# Side-chain replacements in a minibinder against a clostridial AAA domain-containing protein

The target is an AAA domain-containing protein from Clostridia.

Target sequence: MKIFTAEDRGEIIMIIAAFAGVGKTYFCDHLEDAKDFVCMPYKYFLPETDSDNVEHEKAKADFSLQMNPEYPSNYINAILENMELYKYLVIPSDSSVLAGLEDMHIPYILCFPERTAKEEYRRRYLQRGNNEEFIDIFIGGWDNFMKSLQYDEYGAKIILAEDKYLLDVKDRIDKIILSGELPIQG

Starting minibinder: MSFIELFQEKLYKEEGSELNPKEIRFIDFEFEDYKEKNGITNPEDEELILKIVPILYDKFIVYNRFFGDE

Folding the sequences together gives this model.
């Protein structure tokens, strides 16, 4: 049984913003109160219009997908709705989403790999079936992505060693939740 | 005009959008990286900045589009 502090406002919910490849799916598959909340159906007009297919369309960097002009506002609204249902709401670390959460004073944990893990994450992306465009973007932009995440002063940062996954730091996540320690405002 | 001001002007003209603070920080890092890699010693030269803006803009549009995709 997990313990929630009475000092948190509303339900005790932690948004975990995590970089691609840290193991969001594995984390959520092993926890009853976790949701792997992908942004794709909110960010794009997906083919077939049936959101139940979203899990099968992950992570391909498809330039043919049409962007939804309501993104990220539509996704942030859905985050707010889902916060009531899950203890752990795991989201991508999209800068526009994180900026919106910060503007609304909604705290998040920010989890991303140490900068030296680039080649391990290339391996992870290849193994999980990401296409060449995805890998070129995420590995080609790796240094500046990691630098940008490192300088986030709002999120409670958890930096993963290259051999670790999100589930490996669950105890650190739980300590943040139990203590009521929110990201320190800069 | 500064690099960021010229970058924002281009983004607004082409997309009708404004940069958020996290995007500004990312773009500042891209500009610093570009200057270092290209040996730029006159970073306030507006003629030079006008040449760099489209290069980094095109890169930003690609990377920002997919940043956060799973």
């Amino acid at each position: 049984m997990k313990i929630f502090t009475a000092e948190d406002r509303g339900e005790i919910i932690m948004i975990i913003a995590a970089f691609a490849g840290v193991g969001k799916t594995y984390f959520c598959d092993h926890l009853e109160d976790a949701k792997d909340f992908v942004c794709m159906p909110y960010k794009y007009f997906l083919p077939e219009t049936d959101s139940d297919n979203v899990e099968h369309e992950k992570a391909k960097a498809d330039f043919s997908l049409q962007m939804n002009p309501e993104y990220p506002s539509n996704y942030i609204n859905a985050i707010l709705e889902n916060m009531e249902l899950y203890k752990y709401l795991v989201i991508p670390s999209d800068s526009s989403v994180l900026a919106g959460l910060e503007d609304m004073h909604i705290p998040y944990i920010l989890c991303f790999p140490e900068r030296t893990a680039k080649e391990e994450y290339r391996r992870r992306y290849l193994q999980r079936g990401n296409n060449e465009e995805f890998i070129d973007i995420f590995i080609g932009g790796w240094d500046n992505f990691m630098k940008s995440l490192q300088y986030d002063e709002y999120g409670a940062k958890i930096i993963l060693a290259e051999d670790k996954y999100l589930l490996d730091v669950k105890d650190r996540i739980d300590k943040i939740i139990l203590s009521g320690e929110l990201p320190i405002q800069g | 005009m500064s690099f960021i001001e010229l970058f924002q002007e281009k983004l607004y003209k082409e997309e009708g959008s404004e940069l958020n603070p996290k995007e500004i920080r990312f773009i500042d890092f891209e500009f610093e990286d570009y200057k270092e890699k290209n040996g730029i010693t006159n970073p306030e030269d507006e003629e030079l900045i006008l040449k760099i803006v489209p290069i980094l803009y095109d890169k930003f549009i690609v990377y920002n589009r997919f940043f956060g995709d799973e």

All structures and outcomes are computed, with effects judged at the predicted interface and none measured.

## Round 1: p.Glu30Gln and p.Phe66Tyr

According to the prediction, this variant binds about as well as the starting baseline, which is retained. Position 30, in binder helix 2, still hydrogen-bonds to target Asn144, now through its backbone. In helix 3, Tyr66 trades packing on target Ala61 and Phe138 for a hydrogen bond to the Phe63 backbone. These exchanges may balance out.

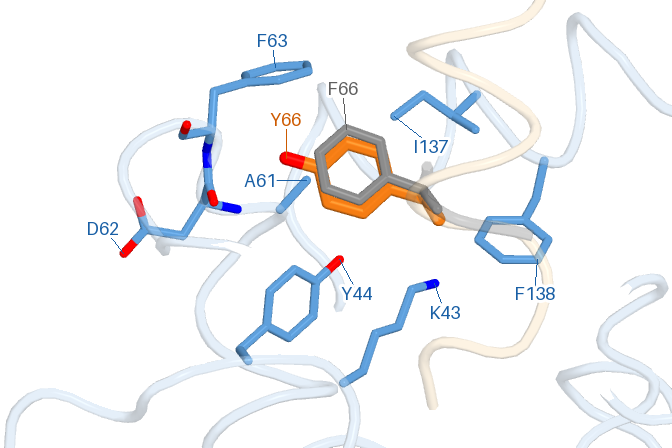
The p.Phe66Tyr site near target Phe63 and Ile137, with the old side chain gray, the new one orange and target residues blue. Dashes in these pictures mark polar contacts in a single prediction; the discussion ignores those that don't recur across predictions.

## Round 2: p.Lys22Pro and p.Phe29Met

This pair is predicted to be strongly destabilizing for binding and is discarded. No reliable binding arrangement emerges. In baseline helix 2, Lys22 forms salt bridges with target Glu102 and Asp152, while Phe29 lies against target Lys147, Ser148 and Tyr151. Proline removes a charge and methionine a ring, and either could be responsible.

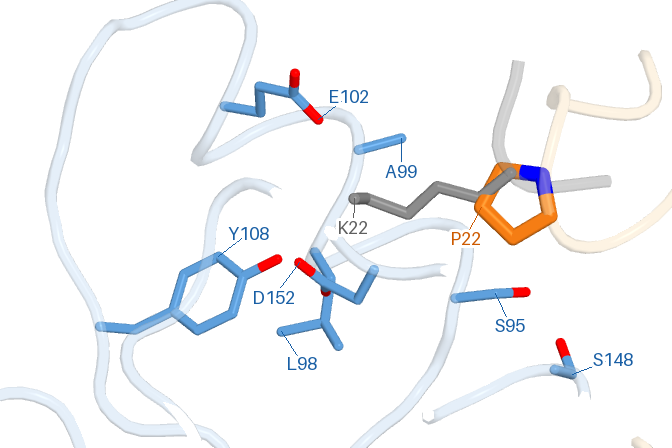
The p.Lys22Pro site with target Glu102, Tyr108 and Asp152.

## Round 3: p.Gly68Lys

The expected effect of p.Gly68Lys is weaker binding, so the baseline stands. Gly68, in the binder's terminal loop, only grazes the target, and lysine makes little contact either. Binder Asp69 and Glu70 lose their packing on target Met40 and Lys24, respectively, suggesting that the long side chain displaces the tail.

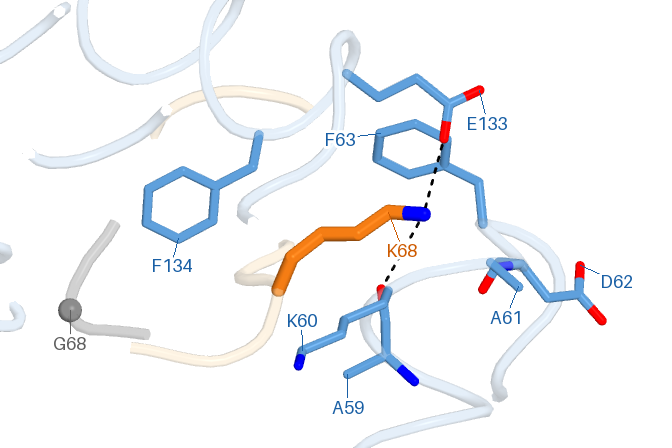
The p.Gly68Lys site near target Phe63 and Phe134, with the old binder overlaid on the new pose.

## Round 4: p.Arg65Trp and p.Phe67Ile

The model has this variant binding better, and it becomes the baseline. At the end of helix 3, Trp65 extends arginine's packing to target Tyr44, Lys60 and Leu65. In the loop, Ile67 leaves phenylalanine's contacts, including target Phe19 and Phe145, for Asp94 and Phe138, and its backbone bonds to target Lys43. The tail may sit more favorably, but this round cannot credit either replacement alone.

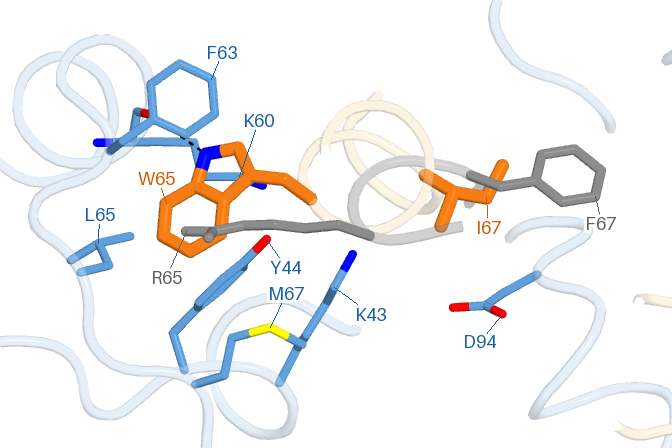
The p.Arg65Trp and p.Phe67Ile sites with target Lys43, Tyr44, Phe63 and Asp94.

## Round 5: p.Tyr63His

This replacement is computed to destabilize binding severely and is dropped. Like tyrosine, histidine in helix 3 touches target Ile137 and Phe145, although binder Trp65 loses its backbone bond to target Lys43. The contacts hardly explain so large a loss. A smaller, more polar ring may cover this hydrophobic surface poorly.

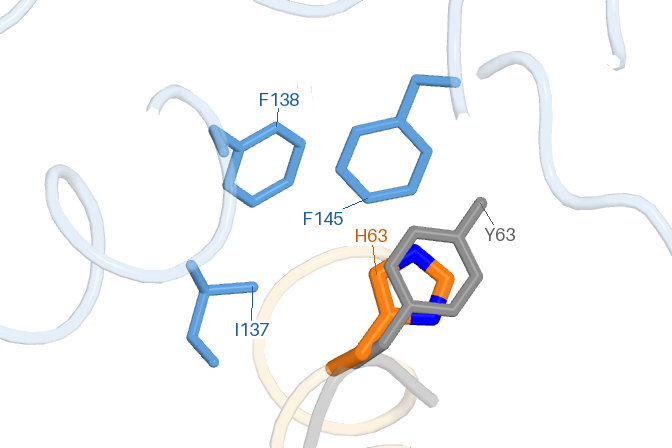
The p.Tyr63His site with target Ile137, Phe138 and Phe145.

## Round 6: p.Lys22Arg and p.Glu70Asp

Predicted binding gets neither stronger nor weaker with this pair, and the baseline is unchanged. Arg22 preserves the salt bridges to target Glu102 and Asp152 and the hydrogen bond to Tyr108. Terminal Asp70 keeps the salt bridge to target Lys24 and adds one to Arg128. Conserving both charges probably explains the tolerance.

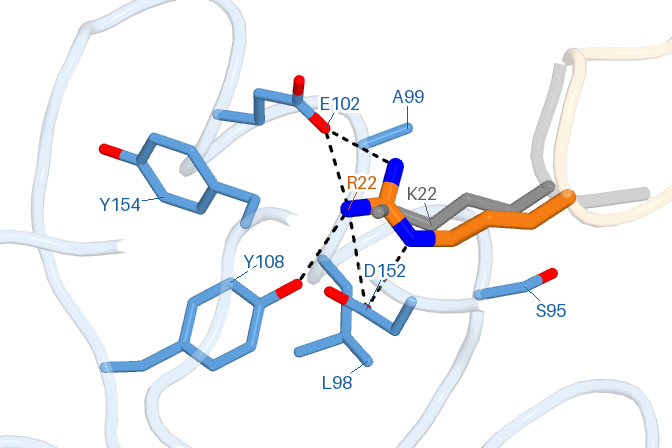
The p.Lys22Arg site with target Glu102, Tyr108 and Asp152.

## Round 7: p.Gly68Ala

According to the prediction, p.Gly68Ala binds better than the baseline, and it is carried forward. Whereas glycine only brushes target Cys39 and Pro92, alanine packs on Met40 and forms a backbone-to-backbone hydrogen bond with it. Binder Val62 gains contact with target Phe63, though backbone bonds to target Lys43 and Tyr44 disappear. A methyl group may steady the loop without lysine's bulk.

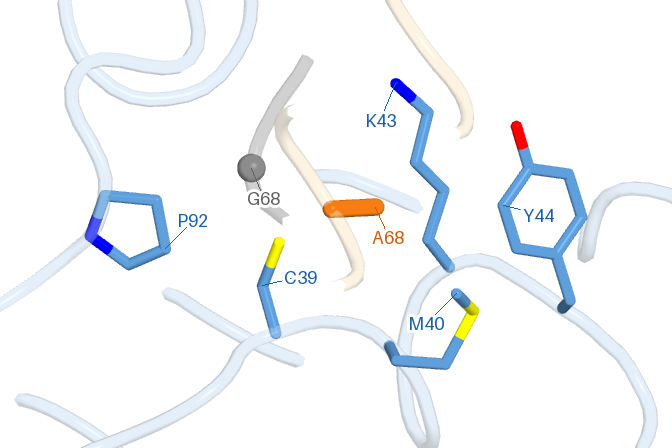
The p.Gly68Ala site with target Cys39, Met40 and Pro92.

## Round 8: p.Asn20Tyr and p.Ile67Leu

The pair is modelled as destabilizing for binding and is not kept. Loop residue Tyr20 adds target Pro72 and Ser96 to asparagine's contact with Ala99. Position 67 exchanges hydrophobic target Phe138 for charged Asp94, and binder Glu23 also approaches Asp94. Poorer packing or charge repulsion could contribute, but neither replacement is isolated.

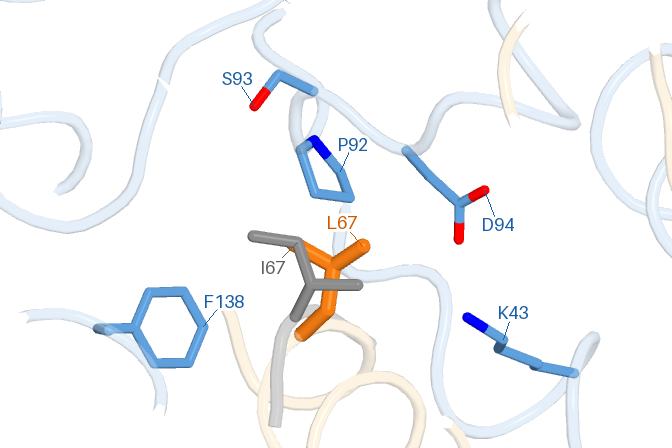
The p.Ile67Leu site with target Asp94 and Phe138.

## Round 9: p.Phe29Gln

The expected effect of p.Phe29Gln is much weaker binding, and the baseline remains. Phenylalanine rests on target Asn144, Lys147, Ser148 and Tyr151, whereas glutamine leaves the complex without a dependable orientation. Together with round 2, this suggests that helix 2 relies on a broad, rigid ring here.

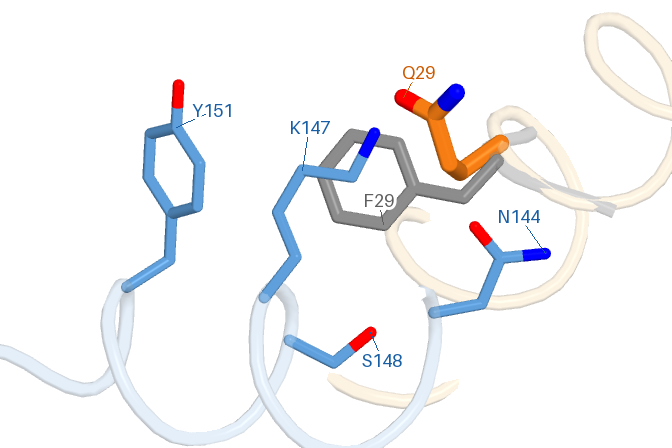
The p.Phe29Gln site near target Lys147 and Tyr151, with the variant overlaid on the earlier design's pose.

## Round 10: p.Phe26Leu

The model has p.Phe26Leu binding far worse than the baseline, so it is rejected. Leucine in helix 2 retains phenylalanine's partners, target Asn144, Phe145 and Ser148. However, the binder moves, and helix 3 loses contacts with target Glu133, Ile137 and Phe138. The ring's shape may help position both helices.

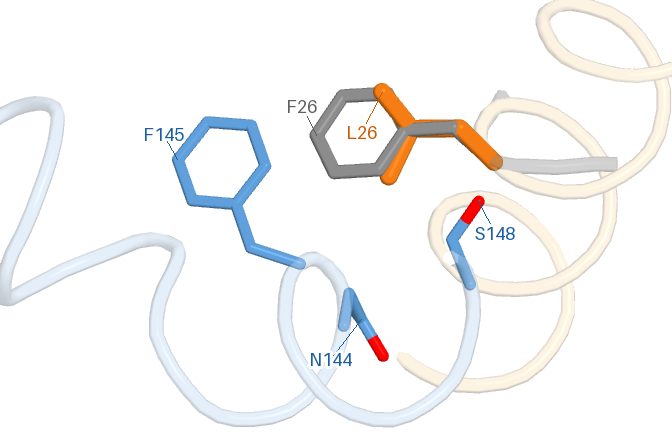
The p.Phe26Leu site with target Asn144, Phe145 and Ser148.

## Round 11: p.Phe66Arg

This change is predicted to be highly destabilizing for binding and is set aside. Phe66 packs against target Phe63, Glu133, Phe134 and Phe138. Arginine keeps only Phe63, and the binder shifts. This largely aromatic patch appears to prefer a ring to a flexible cation, consistent with tyrosine being tolerated in round 1.

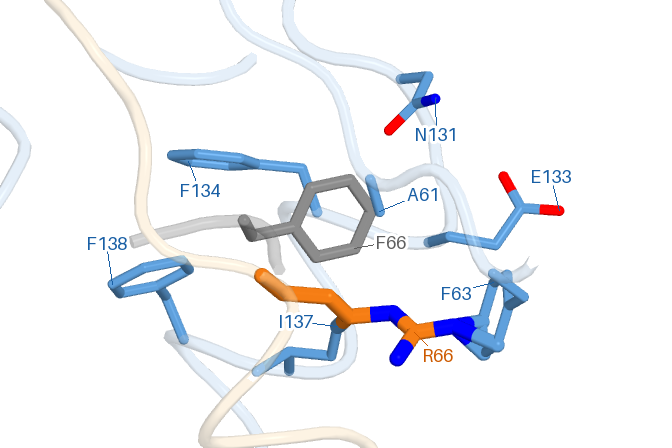
The p.Phe66Arg site with target Phe63, Phe134 and Phe138.

## Round 12: p.Trp65Arg

Predicted binding gets stronger with p.Trp65Arg, which restores the original residue and becomes the baseline. Tryptophan's packing on target Met40, Tyr44, Phe63 and Leu65 gives way to a backbone bond to Lys43. As the binder repositions, its Asp33 bonds to target Asn144 and its Phe66 backbone to target Tyr44. The gain probably reflects this rearrangement, since arginine's own contacts do not explain it.

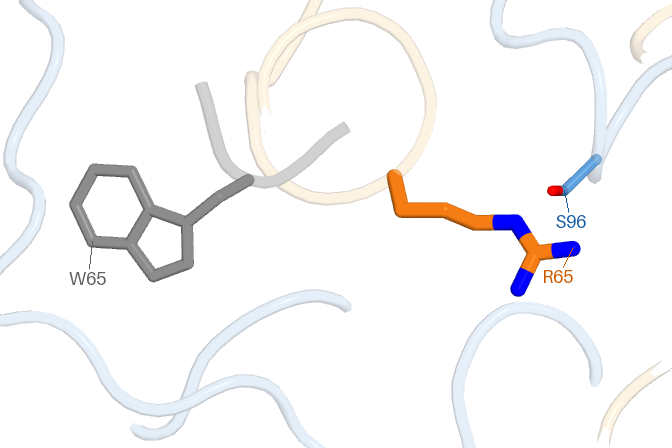
The p.Trp65Arg site with target Ser96, with the old binder overlaid on the new pose.

## Round 13: p.Asp69Val

According to the prediction, p.Asp69Val binds far worse, and the baseline holds. Asp69 in the tail hydrogen-bonds to target Ser93 and the Ala20 backbone while packing on Phe19, Pro92 and Phe138. Valine instead touches target Met40 and Lys60, and binder Phe66 leaves target Tyr44. Losing the carboxylate probably releases a polar anchor.

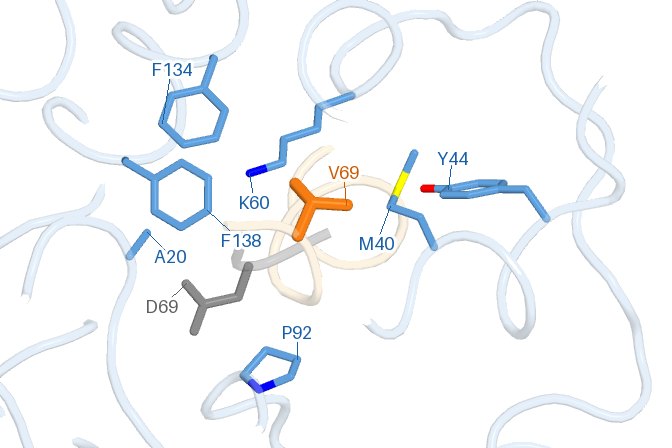
The p.Asp69Val site with target Ala20, Met40, Lys60 and Pro92.

## Round 14: p.Glu70Asn

The replacement is computed to destabilize binding markedly and is discarded. Glu70 packs on target Val38 and Met40 and hydrogen-bonds to the Cys39 backbone and, through its own backbone, to Arg128. Asparagine loses these bonds and touches target Met40 and Lys58. Because the similarly short aspartate is tolerated in round 6, charge may matter more than length, although that variant has a different background.

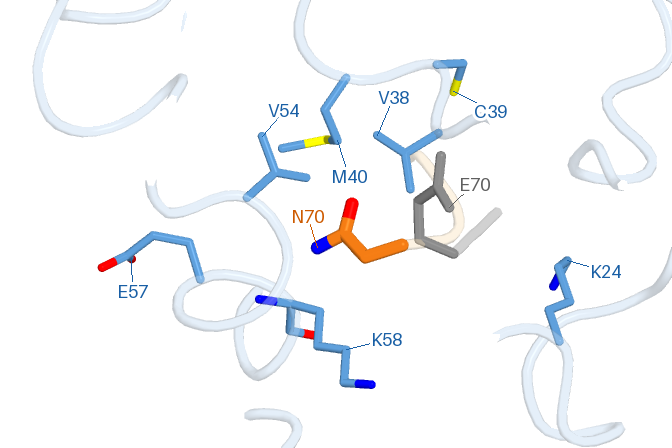
The p.Glu70Asn site with target Val38, Cys39, Met40 and Lys58.

## Round 15: p.Glu23Asp

The expected effect of p.Glu23Asp on binding is negligible, and the baseline is kept. Glu23 in helix 2 scarcely reaches target Ser95 and Ser96, while aspartate hydrogen-bonds to Ser95. The binder shifts, gaining helix 3 packing but losing bonds to target Asn144 and Lys43. These changes may cancel.

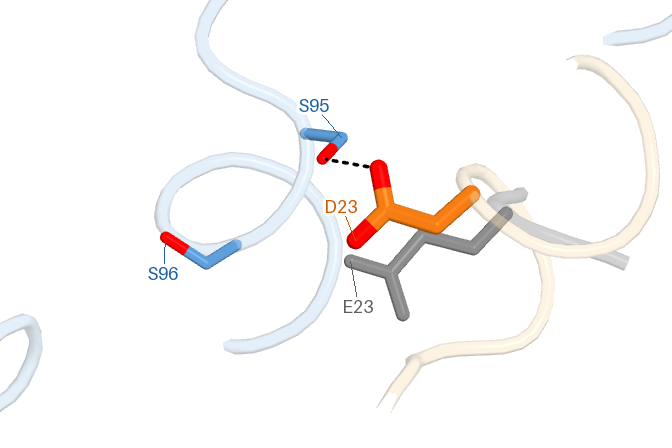
The p.Glu23Asp site with target Ser95 and Ser96.

## The resulting design

The best design comes from round 12 and differs from the start by p.Phe67Ile and p.Gly68Ala. Its interface is modelled with confidence, and its predicted binding is far better than the starting design's.

Final sequence: MSFIELFQEKLYKEEGSELNPKEIRFIDFEFEDYKEKNGITNPEDEELILKIVPILYDKFIVYNRFIADE

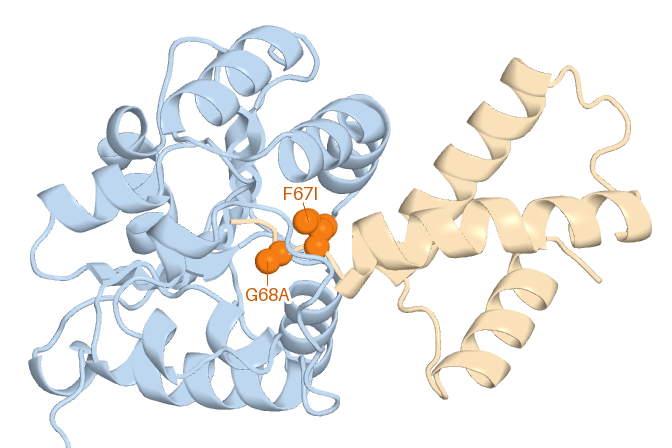
The final complex, with the target pale blue, the binder pale orange and side chains that differ from the start as orange spheres.

## What the predictions favor

In binder helix 2, the predictions favor a positive side chain at 22, facing target Glu102 and Asp152, and phenylalanines at 26 and 29 against the target helix spanning Asn144 to Tyr151. In helix 3, they favor Tyr63 on target Ile137 and Phe145, an aromatic ring at 66 beside target Phe63, and arginine over tryptophan at 65 once Ile67 and Ala68 are present.

The preferred tail has isoleucine at 67 against target Phe138, though that replacement is never tested alone, followed by a small alanine at 68 and acidic residues at 69 and 70. The changes to avoid are smaller or more polar substitutes at 26, 29 and 63, long cations at 66 or 68, and loss of either acidic side chain in the tail.